Substitutions in a nanobody designed against the bacterial toxin RelE

The starting design was a 116-residue nanobody (VHH), modelled with its CDR loops and part of its framework lying against RelE, the toxin of a bacterial addiction module. All structures described here, and every rise, fall or lack of change in affinity, were computational estimates rather than measurements.

Target sequence: MKLQYRPAAISDIGKPSDYIADVLKNRSAANRLKSKILAGVSLLGDNPYMGTPLSSRYDGVPEDIRFLVISKQLVFYKVTETGIEVIRVLDGRTDYLVHLFGAEEPE

Starting nanobody sequence: EVQLVESGGGQVETGGSLRLSCQASGSVSRIASMAWFRQRPGKEREFVATIEIKGGTATYGSSVKGRFTISRDNAKSTVYLQMNSLKPEDTAVYYCYAQDFTDDSWGQGTQVTVSS

In silico complex, binder last:
């Protein structure tokens, strides 16, 4: 299946890696995090449904959004007719529904 | 924090069967799904199967579909991988994996060896 990233998802992947490299001065840990995220996402091409539906916990969210957890980063994606669309990559310890849907909060 | 312990690995002949177990402990009520991955010699870790804890929906990698079955016992916080019709290509370290809505956890792995 075809793998595509939304621009926000590309930015999301870079932010924690940039923090580790530039603020914590640990480029090898930054590279490992980015590589782990990209490797996990690459598995979705052959295994589009290996992530967990977001609706398994939250009411009122789209049924077609799934997530995969990689080193505390939640990769939100959809399975489309043409492939996999990565929507966001958000820290699971944050209020990620706000970032994913703006100010919208499910039941 | 979730801790995962795999068991049931071993050596078996081609065409044989094994059943792997993975018991979760710690913050088990928050687990959304559990899965099996494997790493064959010289290869990257690959997806084998996953099961949603709430609904029991299972998804399989193409190389194992029809041969392997993932199942769960929520009362024991345990998932199983029934591996049938084993091939030498199934030789790998099998890892248990769990994710909740914040983090993930990996087991240490159990060796499965399928001899010709």
């Amino acid at each position: 299946m075809k793998l595509q990233y939304r621009p926000a998802a590309i930015s999301d992947i870079g932010k924690p890696s940039d923090y580790i490299a530039d603020v914590l001065k640990n480029r090898s840990a930054a590279n490992r995090l980015k590589s782990k995220i990209l490797a996990g996402v690459s598995l979705l091409g052959d295994n589009p449904y290996m992530g967990t539906p977001l609706s398994s916990r939250y009411d009122g969210v789209p049924e077609d959004i799934r997530f995969l957890v990689i080193s505390k980063q939640l990769v939100f994606y959809k399975v489309t007719e043409t492939g996999i669309e990565v929507i966001r990559v958000l820290d699971g310890r944050t209020d990620y529904l706000v970032h994913l849907f703006g100010a919208e909060e499910p039941e | 924090e979730v801790q995962l312990v795999e068991s049931g690995g071993g050596q078996v002949e081609t065409g044989g069967s094994l059943r792997l177990s993975c018991q979760a402990s710690g913050s088990v009520s928050r687990i959304a799904s559990m899965a099996w991955f494997r790493q064959r010699p010289g290869k990257e870790r690959e997806f084998v199967a996953t099961i949603e804890i709430k609904g029991g929906t299972a998804t399989y990698g193409s190389s194992v579909k029809g041969r392997f079955t993932i199942s769960r016992d929520n009362a024991k916080s345990t998932v199983y991988l029934q591996m049938n019709s084993l091939k030498p290509e199934d030789t790998a370290v099998y890892y248990c994996y769990a994710q909740d809505f914040t983090d993930d956890s990996w087991g240490q792995g159990t060796q499965v060896t399928v001899s010709s």

Residues were numbered sequentially along each chain, not by an antibody scheme. In the nanobody's CDR3, Tyr97 and Gln99 hydrogen-bonded to the backbone of RelE Val69, and Asp104 rested against the same residue. Phe101 lay against RelE Arg57 and Phe67, Thr102 against RelE Gly92 and Arg93, and Asp103 paired with RelE Lys72. Ser33 of CDR1 hydrogen-bonded to RelE Thr52. Framework residues Phe37 and Phe47, with Thr50, Glu52 and Thr59 of CDR2, covered the RelE loop bearing Asn47, Tyr49, Met50 and Pro53. Each trial was made from, and compared with, the best design up to that point, termed the parent.

Trial 1. T59Q and Q99M together lowered predicted affinity sharply, and no reliable binding pose was found. In the parent, Thr59 touched RelE Tyr49, while Gln99 hydrogen-bonded to RelE Thr52 and the Val69 backbone. Methionine's lack of an amide for those bonds was a plausible cause, but the two substitutions were not separated.

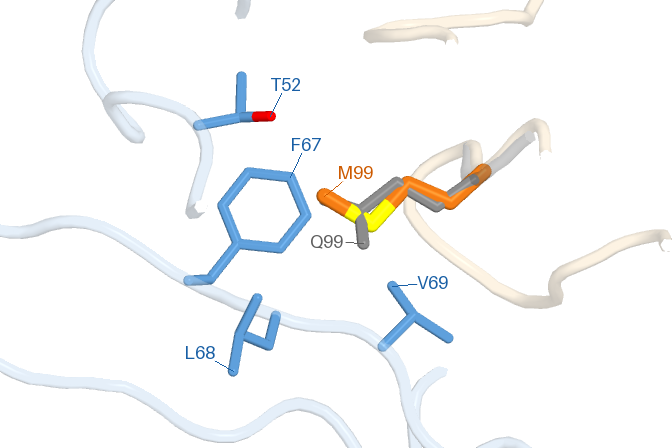
Q99M beside RelE Thr52, Phe67, Leu68 and Val69, with the old side chain in gray, the new one in orange and target residues in blue. The close-ups each come from a single predicted structure, whose polar contacts are dashed; some don't hold up in repeat predictions, and the text doesn't count them.

Trial 2. With K54A in CDR2, predicted affinity was far lower, and the nanobody could not be placed with confidence. Lys54 had only grazed RelE Ser56, so its contacts did not explain the cost of removing this long, positively charged side chain.

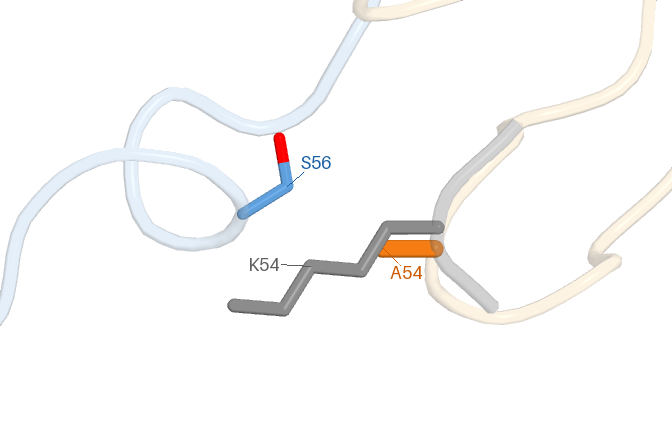
K54A beside RelE Ser56.

Trial 3. D103G caused a large fall in predicted affinity and left the pose uncertain. Asp103 had lain against RelE Lys72 and formed a salt bridge with it. Glycine offered no side chain, and the loss of that charge pair was the likely reason.

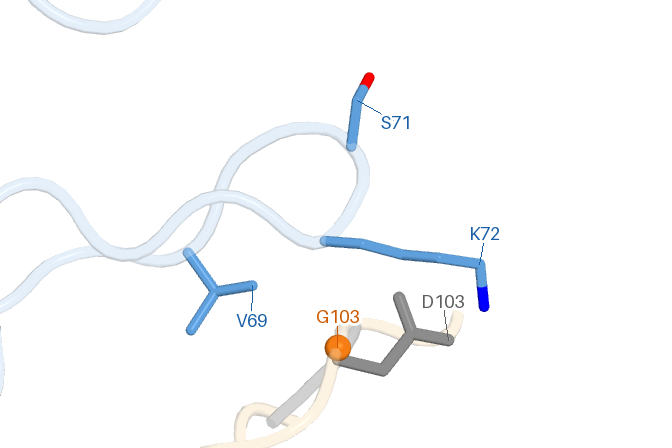
D103G with RelE Val69, Ser71 and Lys72.

Trial 4. K54S was combined with D100E, and predicted affinity fell steeply, with no dependable model of the complex. Lys54 had made only marginal contact with RelE Ser56, as had Asp100 with RelE Phe67 and Val69. These contacts explained little, although trial 2 suggested that losing the lysine could have been enough.

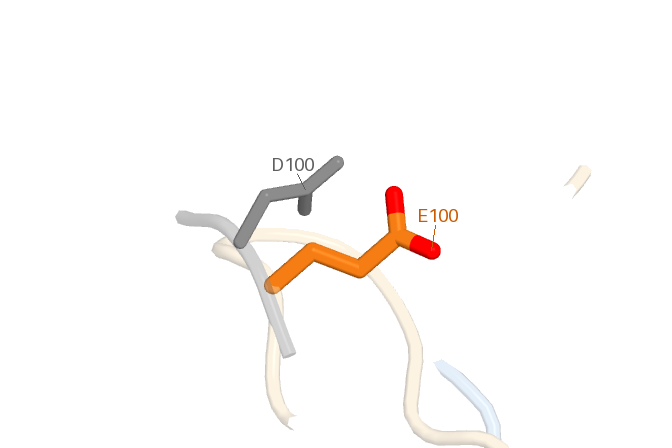
D100E, with no RelE residue close enough to be drawn.

Trial 5. Predicted affinity was much lower after F101G, and no clear pose emerged. Phe101 had packed against RelE Arg57 and Phe67 while its backbone hydrogen-bonded to RelE Tyr96. Glycine removed a ring well suited to flat guanidinium and aromatic partners, and may also have loosened CDR3.

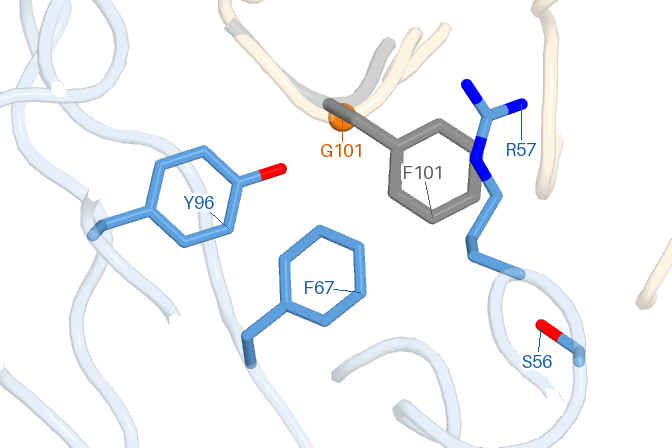
F101G with RelE Ser56, Arg57, Phe67 and Tyr96.

Trial 6. The pair S33G and F101L gave far lower predicted affinity and an unresolved pose. Glycine removed the hydroxyl of Ser33, which had been hydrogen-bonded to RelE Thr52. Leucine kept position 101 hydrophobic but presented no flat face to RelE Arg57 and Phe67. Either loss could have been responsible.

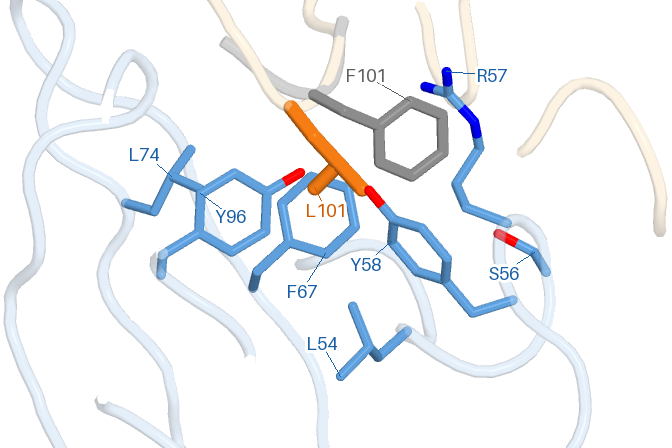
F101L among RelE Leu54, Ser56, Arg57, Tyr58, Phe67, Leu74 and Tyr96.

Trial 7. On substitution D103S, predicted affinity fell greatly and the complex could not be modelled reliably. Serine was polar but could not replace the salt bridge to RelE Lys72. Together with the glycine result, this pointed to a need for the carboxylate. The starting design remained the parent.

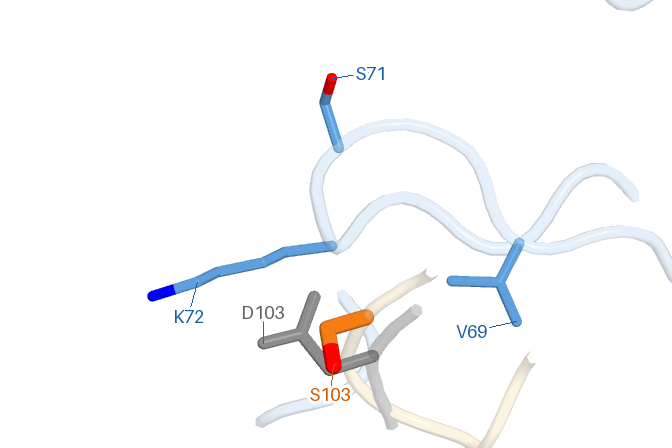
D103S with RelE Val69, Ser71 and Lys72.

Trial 8. T59Y raised predicted affinity and was carried forward. Both the old and new side chains at this CDR2 position packed against RelE Tyr49. With the partner unchanged, the gain probably reflected a better fit of the phenol ring than of the short threonine against this aromatic loop residue.

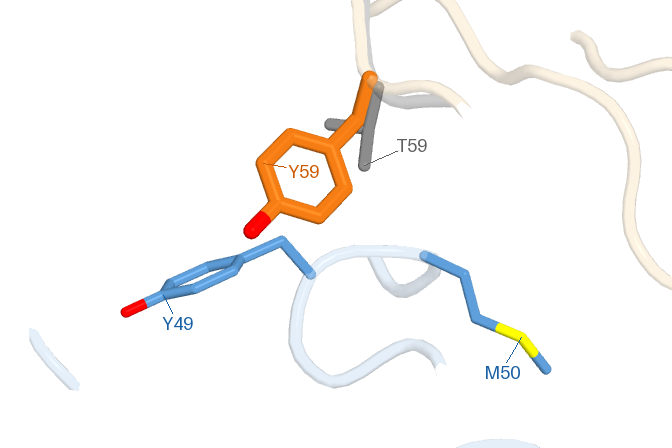
T59Y beside RelE Tyr49 and Met50.

Trial 9. D100S left predicted affinity essentially unchanged and was not adopted. Serine, like aspartate, only brushed RelE Phe67 and Val69, and nearby Thr102 of the nanobody lost its contact with RelE Arg93. Neither that contact nor the charge at position 100 appeared to matter much.

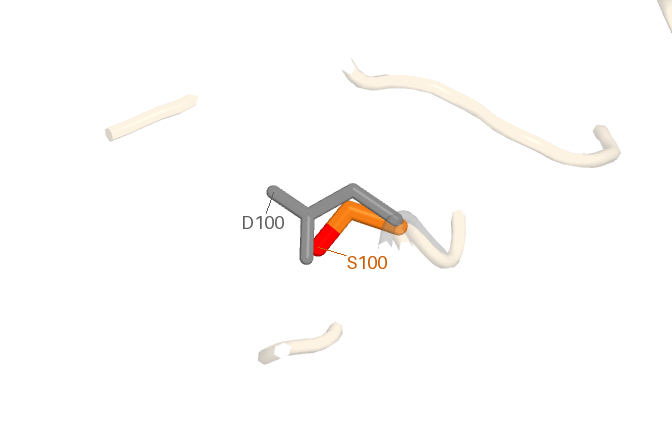
D100S, with no target residue near enough to appear.

Trial 10. Predicted affinity rose with R30E in CDR1, and this variant became the parent. Arg30 had hydrogen-bonded through its backbone to RelE Arg57, whereas Glu30 formed a salt bridge with that helix residue. Reversing the charge presumably replaced an unfavorable meeting of two arginines with an attraction.

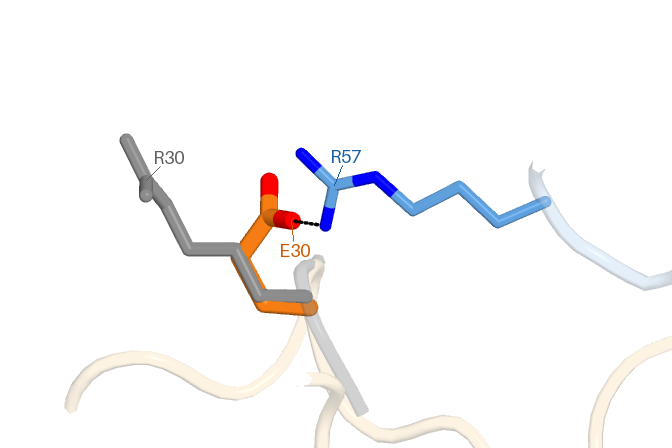
R30E beside RelE Arg57.

Trial 11. F101Y with T102V gave higher predicted affinity, and both were kept. Tyr101 preserved the packing against RelE Arg57 and Phe67 and the backbone hydrogen bond to RelE Tyr96, and added a hydrogen bond to RelE Ser56. Val102, shaped like threonine but nonpolar, still met RelE Gly92 but no longer Arg93. The added bond was an attractive explanation, though neither substitution was tested alone.

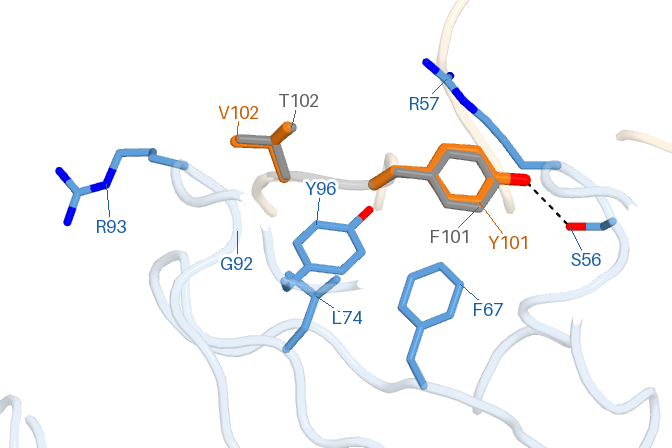
F101Y and T102V among RelE Ser56, Arg57, Phe67, Leu74, Gly92, Arg93 and Tyr96.

Trial 12. Y59W lowered predicted affinity, so Tyr59 stayed. Tryptophan rested on RelE Tyr49 as tyrosine had, and the contacts did not reveal the cause. The bulkier indole may have fitted the loop less well.

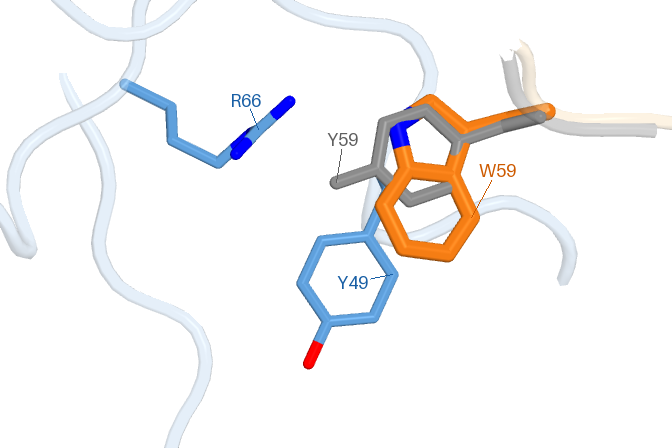
Y59W with RelE Tyr49 and Arg66.

Trial 13. After Y101I, predicted affinity was far lower and no trustworthy pose remained. Isoleucine lacked both the hydroxyl that could bond to RelE Ser56 and the ring that had lain against RelE Arg57 and Phe67. Hydrophobic bulk alone seemed insufficient here.

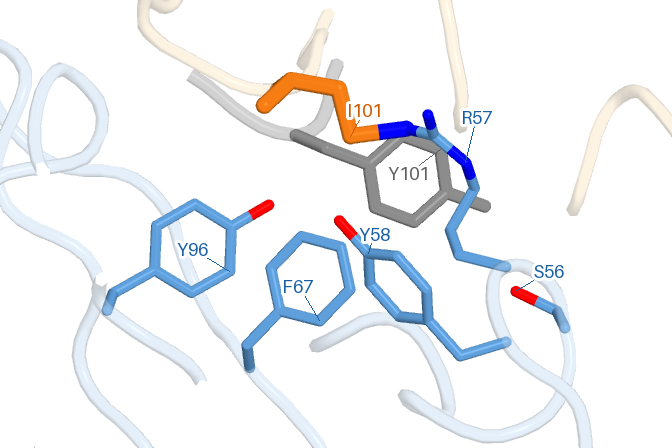
Y101I with RelE Ser56, Arg57, Tyr58, Phe67 and Tyr96.

Trial 14. Y101R made predicted affinity fall sharply, again without a well-defined complex. Arginine gave up the aromatic packing of Tyr101 and would have brought a positive charge next to RelE Arg57, probably adding repulsion to a poor fit.

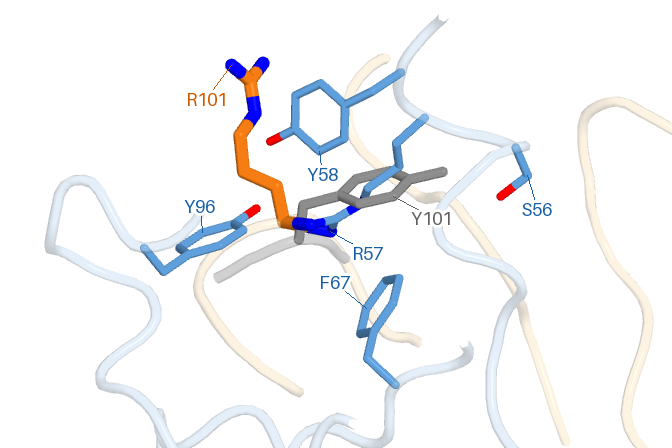
Y101R with RelE Ser56, Arg57, Tyr58, Phe67 and Tyr96.

Trial 15. The D103P variant had much lower predicted affinity and could not be positioned reliably. In this parent, Asp103 engaged RelE Lys72 through packing, a salt bridge and a hydrogen bond to the lysine's backbone. Proline removed the carboxylate, the likely common fault of the replacements here, and may also have distorted CDR3.

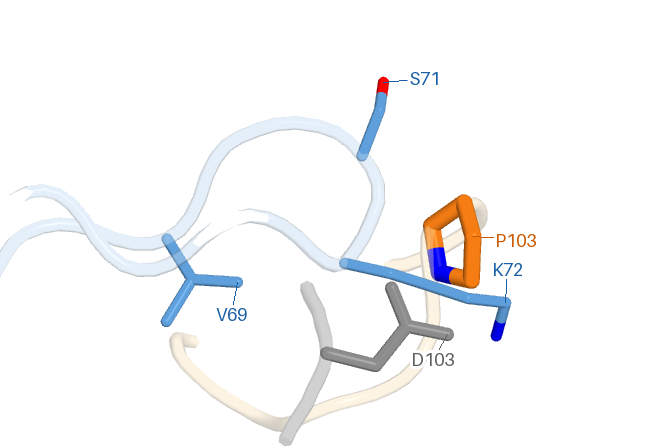
D103P laid onto the parent's pose, with RelE Val69, Ser71 and Lys72.

Trial 16. When Y97Q and V102I were introduced together, predicted affinity rose, and both passed into the parent. Gln97 hardly reached RelE Val69, whose backbone had been hydrogen-bonded to Tyr97, while Ile102 kept the contact with RelE Gly92. Elsewhere, Tyr59 gained packing against RelE Asn47 and Met50, Ala32 lost contact with RelE Thr52, and Gln99 lost a hydrogen bond to the RelE Phe67 backbone. These scattered changes suggested that the nanobody had settled somewhat differently, but the gain could not be assigned to either substitution.

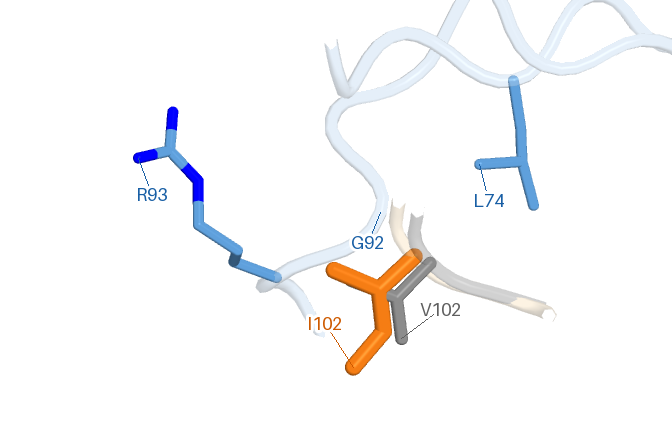
V102I with RelE Leu74, Gly92 and Arg93.

Trial 17. Y59L brought a large fall in predicted affinity. Tyr59 had spanned RelE Asn47, Tyr49 and Met50, whereas leucine reached only Tyr49. The shorter, branched side chain apparently covered too little of the loop.

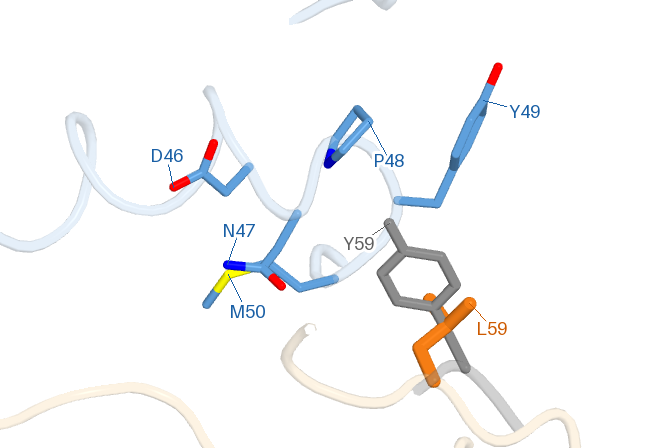
Y59L beside RelE Asp46, Asn47, Pro48, Tyr49 and Met50.

Trial 18. With S33H and I102V, predicted affinity was far lower than the parent's. His33 still hydrogen-bonded to RelE Thr52 and Val102 still touched RelE Gly92, so the contacts left the fall unexplained. Valine had been tolerated earlier, which hinted at crowding by histidine, but that was alongside Tyr97, and a cost from shortening Ile102 could not be excluded.

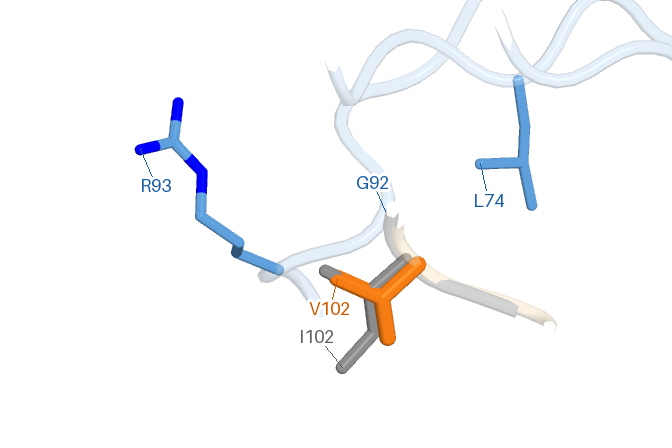
I102V with RelE Leu74, Gly92 and Arg93.

The best design was that of trial 16, which differed from the start by R30E, T59Y, Y97Q, F101Y and T102I. Its predicted affinity was far higher than that of the starting design, and its interface was modelled with confidence.

Final nanobody sequence: EVQLVESGGGQVETGGSLRLSCQASGSVSEIASMAWFRQRPGKEREFVATIEIKGGTAYYGSSVKGRFTISRDNAKSTVYLQMNSLKPEDTAVYYCQAQDYIDDSWGQGTQVTVSS

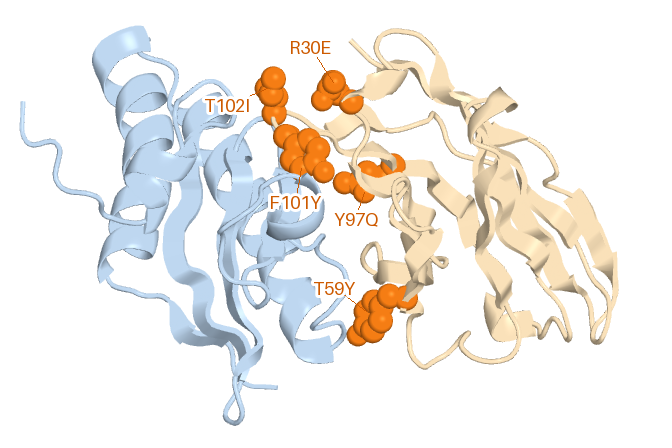
The whole final complex, with RelE in pale blue, the nanobody in pale orange and the side chains that differ from the start as orange spheres.

Overall, the predictions favored acidic side chains opposite two basic residues of RelE: Glu30 for its Arg57 and Asp103 for its Lys72. They also favored two aromatic anchors. At nanobody position 101, phenylalanine or tyrosine packed against RelE Arg57 and Phe67, with tyrosine also bonding to Ser56. At position 59, tyrosine suited the RelE loop around Tyr49 better than threonine, tryptophan or leucine.

The best model also retained the polar Ser33 and Gln99 against RelE Thr52, although these were altered only in paired substitutions, and the framework rings Phe37 and Phe47 against RelE Met50, which were never varied. Gln97 and Ile102 were favored as a pair, and position 100 tolerated serine. The predictions argued against removing the carboxylate at 103, placing a nonaromatic or positively charged residue at 101, or shortening Lys54, which at first looked peripheral but hydrogen-bonded to the backbone of RelE Ser56 in the final model.